The target was the Helix-turn-helix type 11 domain-containing protein from Bacteria.

Target sequence: MTDKELLYNFAGQYNRPFTLETMAAFTTVSIESIPPILAELIKTEKVKQIESNPAIYVRCNRYHATLGYQHYKGWSFDLRSVHQLLDILEQGKYKSIRDIAQAINRSRQWVYIYLEALASIEVINLVGYVYIVVSRKNVPKIGRKVQKGILGQLRNLNKMHAYRRID

Starting minibinder sequence: QEAVDDILEFITFVIKIAMYFEKKSEKSSEESESIVERFIRKLEAIRKSTDDDEIINMIDQALRILRDLLRRLARR

Co-folded model of the target and the binder:
């Protein structure tokens, strides 16, 4: 991947208004290298300038992030079931959602939603393809608004590494 | 809050780029290694400048993934 491709990926995914400084900060590309590429993005109607002093830009296309967004809106989380799931994780015997689901006698979807919600409140982490119980102090916060998109994306990345869990 | 949101959006972008490297089975190149190294350095700088445990935990997870990716890219 080149710095030009990195800037194109930023422009295709960033959903807020942005400046040259925003592009440089997110991509770590030298700010002097950005203007020609930004001009190309504008010419091809991927980016649009919306203000001039200061210059402010916005993405023209609505691209949804395809990475790991998990919606658990409308799910009811049972705290007893949470602690049962955490007990199973602490045994350390199970590495897949399928195996965890069998152990707790629930669907894979149920397990996936609970794990995502617990990760979003720092009760568990996905470390090297293993779910680790970090702390139960935040269990009462389950289902609250959190940065679940980030943790879901980390989980998807770890799935892509599943056959390479040597380290 | 705005600074926290900026950090979270940066982490999100970094993860999306890491997914791209995994999906494409990207060949090793100095440019690809440079991008990953720059992301690692920026995440480390943010980690030092924040005392928010939630952000630190997210950064540590992202760093583990990026360091693993860099090791694989450097082999080829």
């Amino acid at each position: 991947m080149t710095d030009k491709e990195l800037l194109y990926n930023f422009a295709g995914q960033y959903n807020r208004p942005f400046t040259l400084e925003t592009m440089a900060a997110f991509t770590t590309v030298s700010i002097e290298s950005i203007p020609p590429i930004l001009a190309e993005l504008i010419k091809t109607e991927k980016v649009k300038q919306i203000e001039s002093n200061p210059a402010i830009y916005v993405r023209c296309n609505r691209y949804h992030a395809t990475l790991g967004y998990q919606h658990y809106k409308g799910w009811s989380f049972d705290l007893r079931s949470v602690h049962q799931l955490l007990d199973i994780l602490e045994q350390g015997k199970y590495k897949s959602i399928r195996d965890i689901a069998q152990a707790i006698n629930r669907s894979r979807q149920w397990v996936y939603i609970y794990l995502e919600a617990l990760a979003s409140i720092e009760v568990i982490n996905l470390v090297g393809y293993v779910y680790i119980v970090v702390s139960r102090k935040n269990v009462p916060k389950i289902g609250r608004k959190v940065q679940k998109g980030i943790l879901g994306q980390l989980r998807n990345l770890n799935k892509m590494h599943a056959y390479r869990r040597i380290d | 809050q705005e600074a926290v949101d900026d950090i979270l959006e940066f982490i999100t972008f970094v993860i999306k780029i890491a997914m791209y490297f995994e999906k494409k089975s990207e060949k090793s190149s100095e440019e690809s290694e440079s991008i990953v190294e720059r992301f690692i350095r920026k995440l480390e700088a943010i980690r030092k400048s924040t005392d928010d445990d939630e952000i630190i935990n997210m950064i540590d997870q992202a760093l583990r993934i990026l360091r693993d990716l860099l090791r694989r890219l450097a082999r080829r």

All structures, and the effects of all sequence changes, were predicted by computation rather than measured.

The first design, Q61R + D68H + R72F, ranked far worse than the starting binder, which served as the parent sequence until a design bettered it. All three swaps lay in binder helix 3, where Q61 had only grazed target L151 and the other two had no steady partner. The variant could not be placed reliably, and such sparse contacts did not explain why.

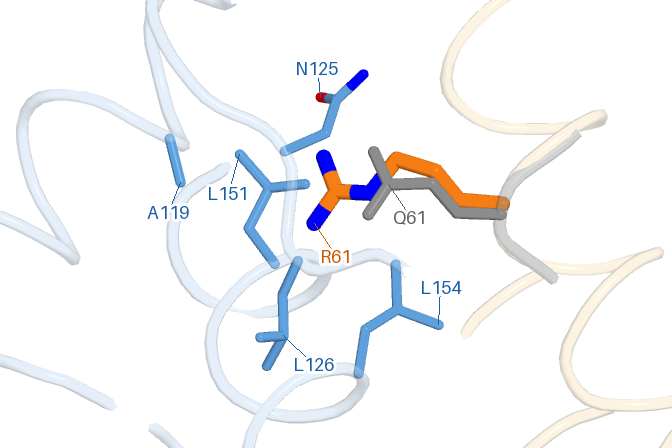
Q61R is overlaid on the parent pose near target L151 and L154, with the old side chain gray, the new one orange and target residues blue. Each close-up shows one of several predicted models, with close polar atoms joined by dashes; the text goes by what most predictions agree on, which may be fewer bonds.

D6E + M19W + R38M sharply reduced predicted binding. In helix 2, binder R38 had formed a salt bridge with target D3 and hydrogen bonds with target T28, which methionine could not reproduce. Binder D6 and M19, in helix 1, had touched the target only lightly. Losing the arginine was therefore the likeliest cause, although no dependable complex emerged to confirm it.

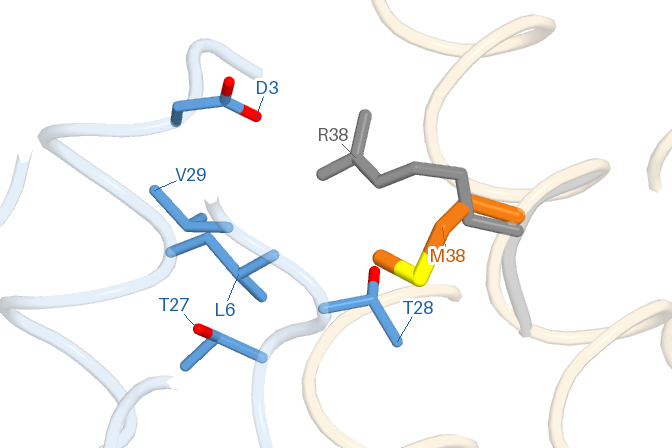
R38M is overlaid on the parent pose beside target D3 and T28.

E22D + R38P also ranked far worse, leaving the binder's position uncertain. Binder E22 in helix 1 had merely brushed target H161. Proline at position 38 removed the side chain that held target D3 and T28, and may also have distorted helix 2, since it lacks the backbone amide hydrogen a helix uses.

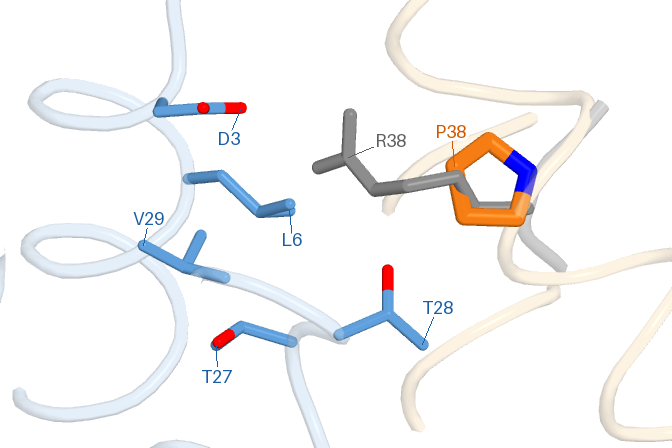
R38P is shown on the parent pose near target D3, T27 and T28.

With E9F + I17E + E54K, the modelled interface deteriorated greatly and the pose changed. In helix 1, binder E9 had hydrogen-bonded to target Y14 and paired with target R16; phenylalanine gave up both bonds and lay against target F10, Q13, Y14 and F26. Binder E17 gained a hydrogen bond to target N9 but lost target M1 and put a charge beside target L6. In helix 3, binder K54 reached target V134. The new contacts apparently could not make up for the lost ones.

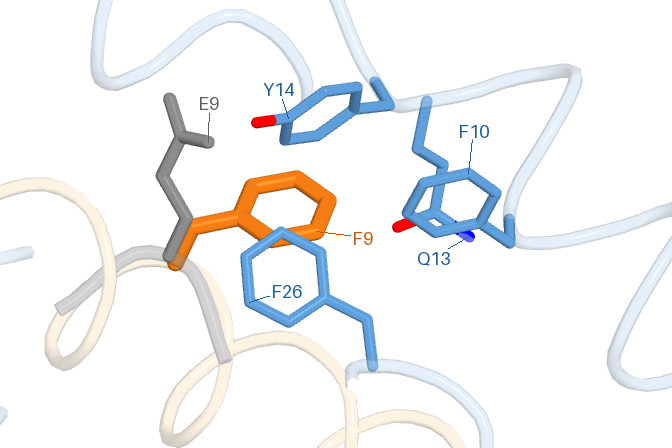
E9F is shown with target F10, Q13, Y14 and F26, the old binder laid onto the new pose.

A18M + E26N was predicted to impair binding severely and gave no trustworthy pose. Binder loop residue E26 had hydrogen-bonded to the backbone of target M1, while A18 in helix 1 had no regular target contact. The neutral asparagine may have been too short to keep that bond, or methionine may have crowded its neighbours.

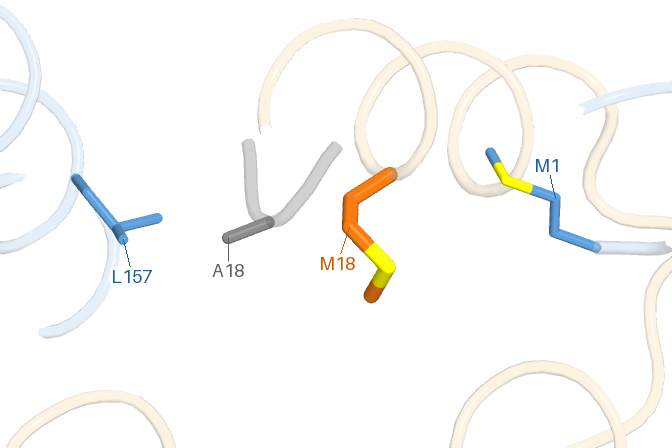
A18M is overlaid on the parent pose near target M1 and L157.

D6S + E26T ranked worse and adopted a different pose. Serine lost the light contact that binder D6 had made with target R16 and F26, and threonine only skimmed target M1 where glutamate had bonded to its backbone. Both swaps replaced an acid with a small neutral side chain, so lost charge or reach was a plausible cause.

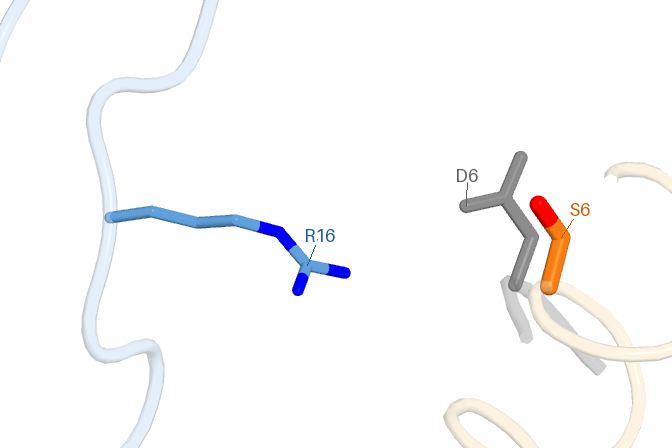
D6S is shown beside target R16.

T12A + M19K left predicted binding essentially unchanged. In helix 1, binder A12 settled against target I150, and K19 hydrogen-bonded to target Q153 while resting on L157; both positions had previously made only glancing contact. The shifted pose also added a salt bridge from binder E22 to target R164. These extra contacts with the target's C-terminal region brought no net benefit, and the swaps were dropped.

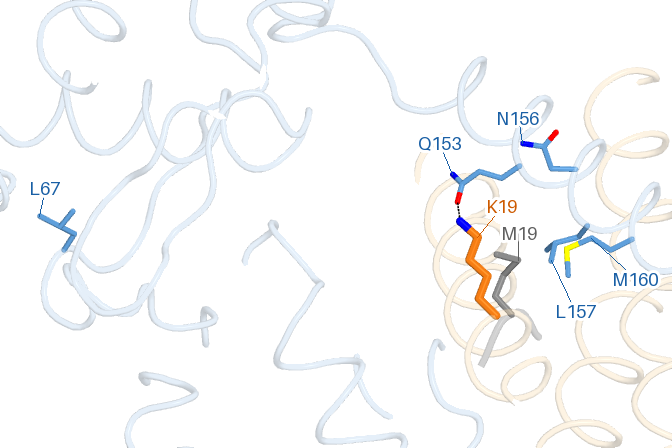
M19K is shown with target Q153 and L157.

R38I + R72S was expected to be a much weaker binder and could not be positioned with confidence. Binder R72 had no lasting target contact, whereas isoleucine at position 38 could supply neither the charge for target D3 nor the hydrogen bonds to target T28. This matched the methionine and proline designs, although each carried other swaps.

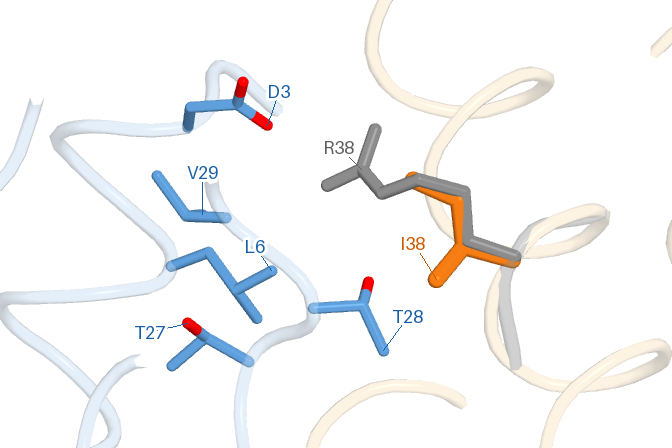
R38I is overlaid on the parent pose beside target D3 and T28.

K16Q + E22V + Q61W ranked far below the parent sequence. Binder K16 in helix 1 had lain against target Q13 and L67, while binder E22 and Q61 were peripheral. Losing the long, charged lysine may have mattered, but without a reliable pose its effect could not be separated from that of the two new hydrophobic side chains.

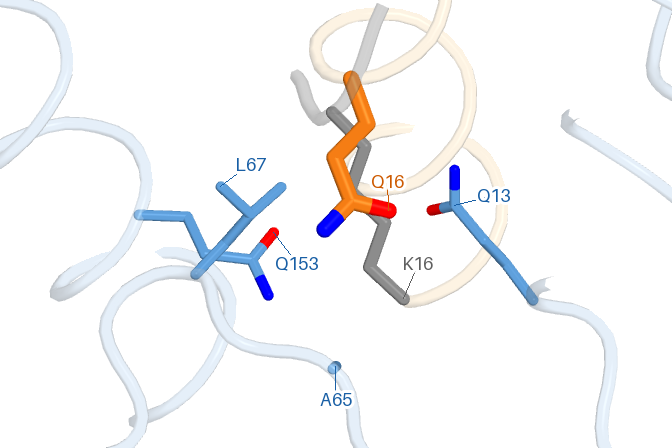
K16Q is shown on the parent pose near target Q13 and L67.

I55V + N57E improved predicted binding and became the parent sequence. Neither helix 3 position had a steady target contact before or after. The pose shifted and binder F39 lost its contact with target T27, so the contacts did not explain the gain. A smaller hydrophobic side chain or an added charge may have altered how helix 3 sat.

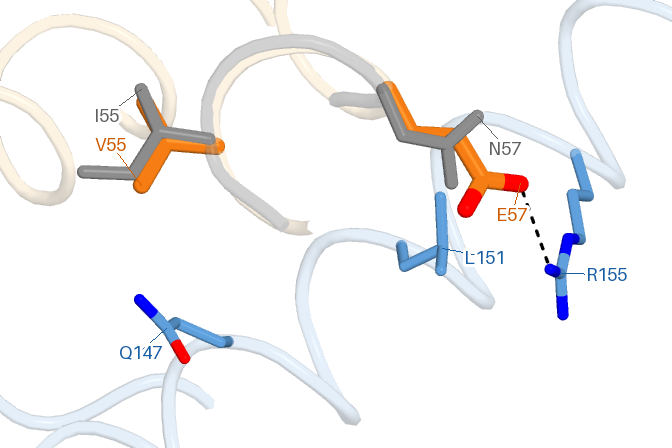
N57E + I55V is shown with target Q147, L151 and R155, the old binder laid onto the new pose.

L8W + Y20F + F21A ranked far worse than this new parent sequence, and the pose changed. In helix 1, binder L8 had met target Q147 and I150, whereas tryptophan met target R164. Binder F20 kept the tyrosine's contact with target M1 but not L67, and A21 scarcely reached target M1. Removing an aromatic ring from beside that methionine plausibly contributed.

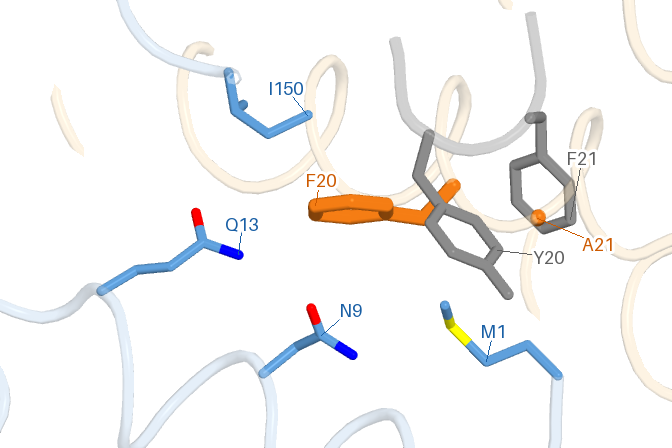
Y20F + F21A is shown near target M1, N9 and Q13, the old binder laid onto the new pose.

With E54F + M58K + I65V, the modelled interface improved, and these helix 3 swaps were carried forward into the parent sequence. Binder M58 had rested against target Q147, I150, L151 and L154, and binder I65 against target L157, N158 and H161. Their replacements made no steady contact, nor did position 54 in either form. As the pose shifted, binder F13 gained target Q13, binder I35 gained target T2, and binder F39 recovered target T27. Less hydrophobic bulk at positions 58 and 65 may have released the target's C-terminal region and let helices 1 and 2 sit better on its N-terminal region.

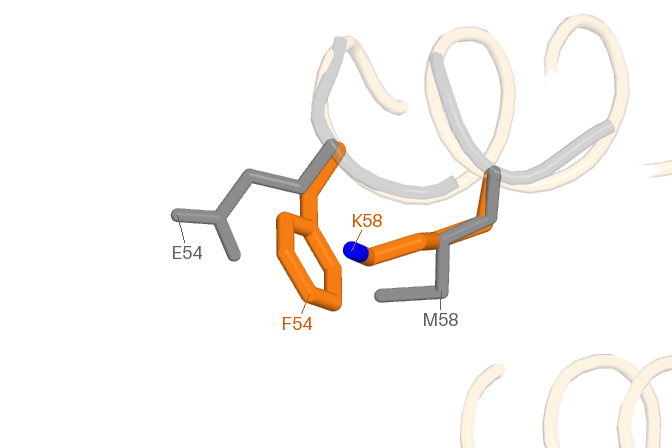
M58K + E54F is shown with the old binder laid onto the new pose and no target residue close enough to draw.

K16R + Y20P + S29E greatly reduced predicted binding. Arginine barely reached target Q13, which the lysine had lain against. Proline kept target M1 but lost N9, and the loop swap at position 29 ended a faint contact with target M1. Hydrogen bonds from binder E9 to target Y14 and from binder E26 to target M1 also disappeared, perhaps because proline disturbed helix 1.

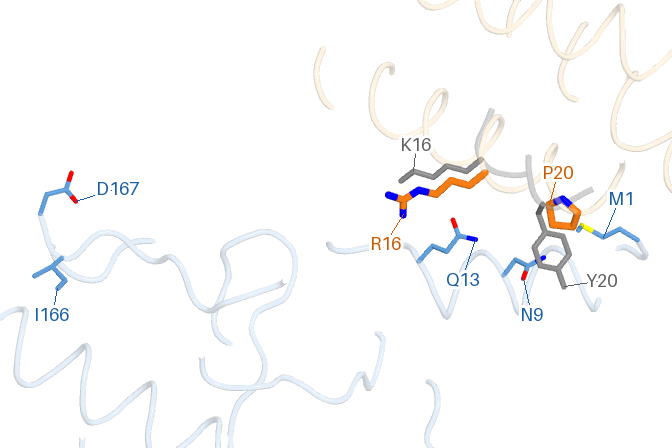
K16R + Y20P is shown with target M1, N9 and Q13.

E9G + I15D + F21H ranked far worse and yielded no credible complex. Glycine removed the binder's bonds to target Y14 and R16, and histidine offered a more polar ring to target M1. Binder I15 no longer had a steady partner, but aspartate, like glycine, is a poor helix former, so helix 1 itself may have suffered.

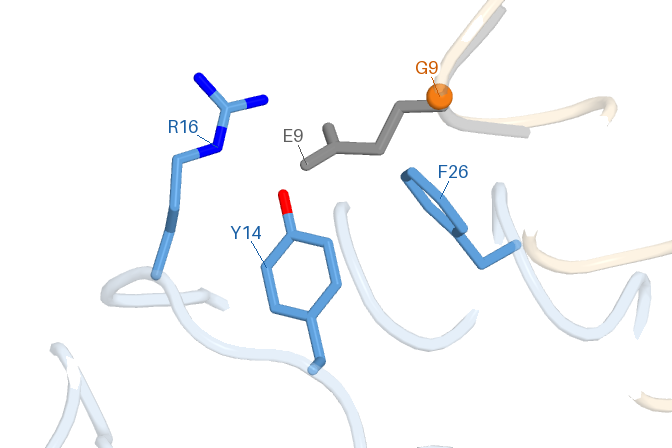
E9G is overlaid on the parent pose beside target Y14, R16 and F26.

K16R + E26K + I35L was predicted to impair binding heavily, and its placement was unresolved. Binder K16 had contacted target Q13, binder E26 had bonded to the backbone of target M1, and binder I35 in helix 2 had nestled among target M1, T2 and L6. Reversing the charge beside the target's amino terminus was one plausible cause, though either conservative swap could have contributed.

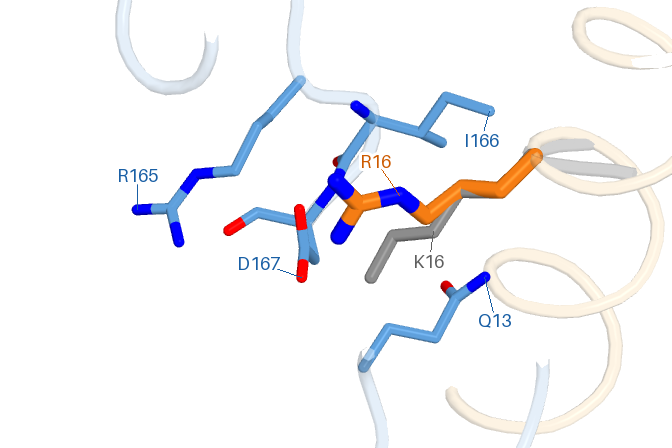
K16R is shown on the parent pose near target Q13, R165 and D167.

K16R + I35L + F39L was likewise expected to be a far weaker binder, with no reliable pose. Binder F39 had covered target L6, T27 and T28, sharing L6 with binder I35. All three swaps preserved chemical class, suggesting that shape mattered here. However, every design containing K16R fared badly, so the two helix 2 leucines could not be singled out.

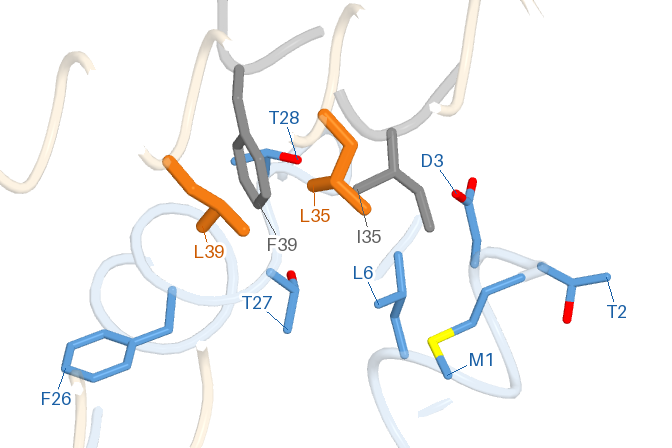
I35L + F39L is shown with target M1, T2, L6, T27 and T28.

Q61E + D68N ranked about level with the parent sequence and was not kept. The pose shifted, but neither helix 3 position engaged the target before or after, consistent with these sites tolerating modest polar changes.

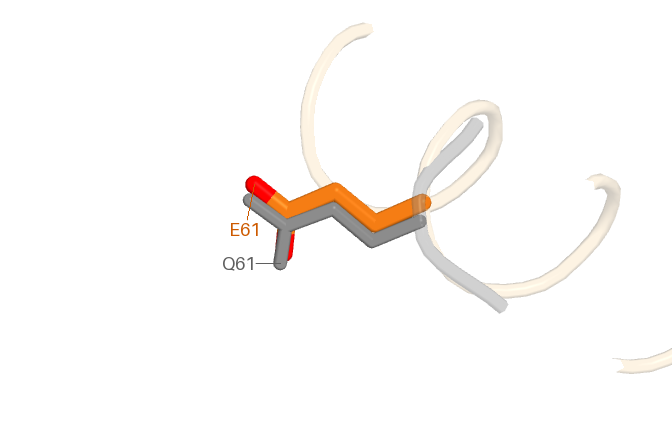
Q61E is shown with no target residue near enough to draw.

With K16H + S32D, the modelled interface deteriorated. Histidine still met target Q13, and aspartate in helix 2 kept the serine's hydrogen bond to the backbone of target M1. The pose shifted, however: binder E26 and R38 lost their bonds to the backbones of target M1 and T28, respectively, and binder I35 lost target T2. New contacts from binder R38 to target T27 and from binder I15 to target L154 apparently did not compensate.

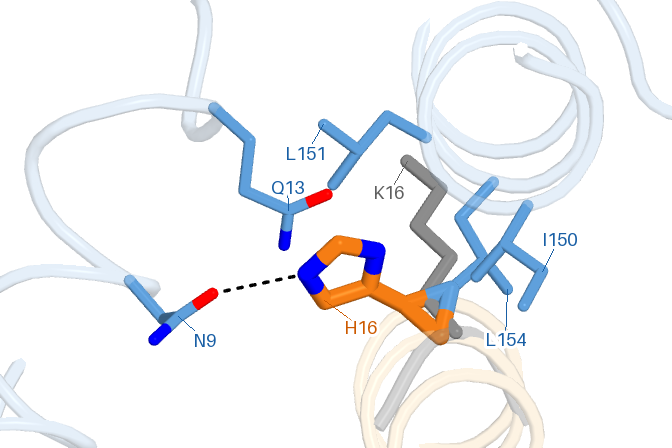
K16H is shown near target N9 and Q13, the old binder laid onto the new pose.

The best design overall carried E54F + I55V + N57E + M58K + I65V. It ranked better than the start and had a confidently predicted interface.

Final sequence: QEAVDDILEFITFVIKIAMYFEKKSEKSSEESESIVERFIRKLEAIRKSTDDDFVIEKIDQALRVLRDLLRRLARR

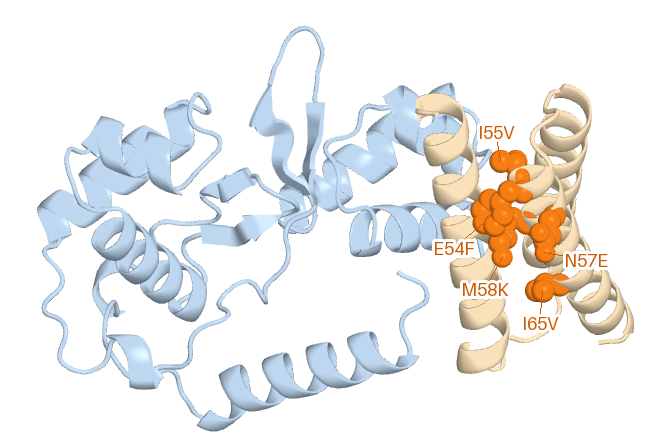
The whole final complex is shown with the target pale blue, the binder pale orange and the side chains that differ from the start as orange spheres.

The predictions favored a binder that held the target's N-terminal region with helices 1 and 2. Its hydrophobic centre used aromatic F10, F13 and F39 and branched I17 and I35 against a target patch built around L6, F10, F26 and T27, while binder Y20 and F21 supplied rings beside target M1. Around this centre, the favored binder had acidic D6 and E9 for target R16, lysine at position 16 for target Q13, and E26 and S32 to hydrogen-bond with the backbone of target M1. Long, basic R38 served target D3 and T28, and binder K42 reached the backbone of target A25.

Because no swap was tested alone, these preferences remained inferences. The predictions argued against replacing binder E9, K16, E26 or R38, putting proline in the contact helices, or reshaping the hydrophobic centre. Both gains came from helix 3 swaps at positions that ended up outside the interface, while added contact with the target's C-terminal region brought no predicted advantage.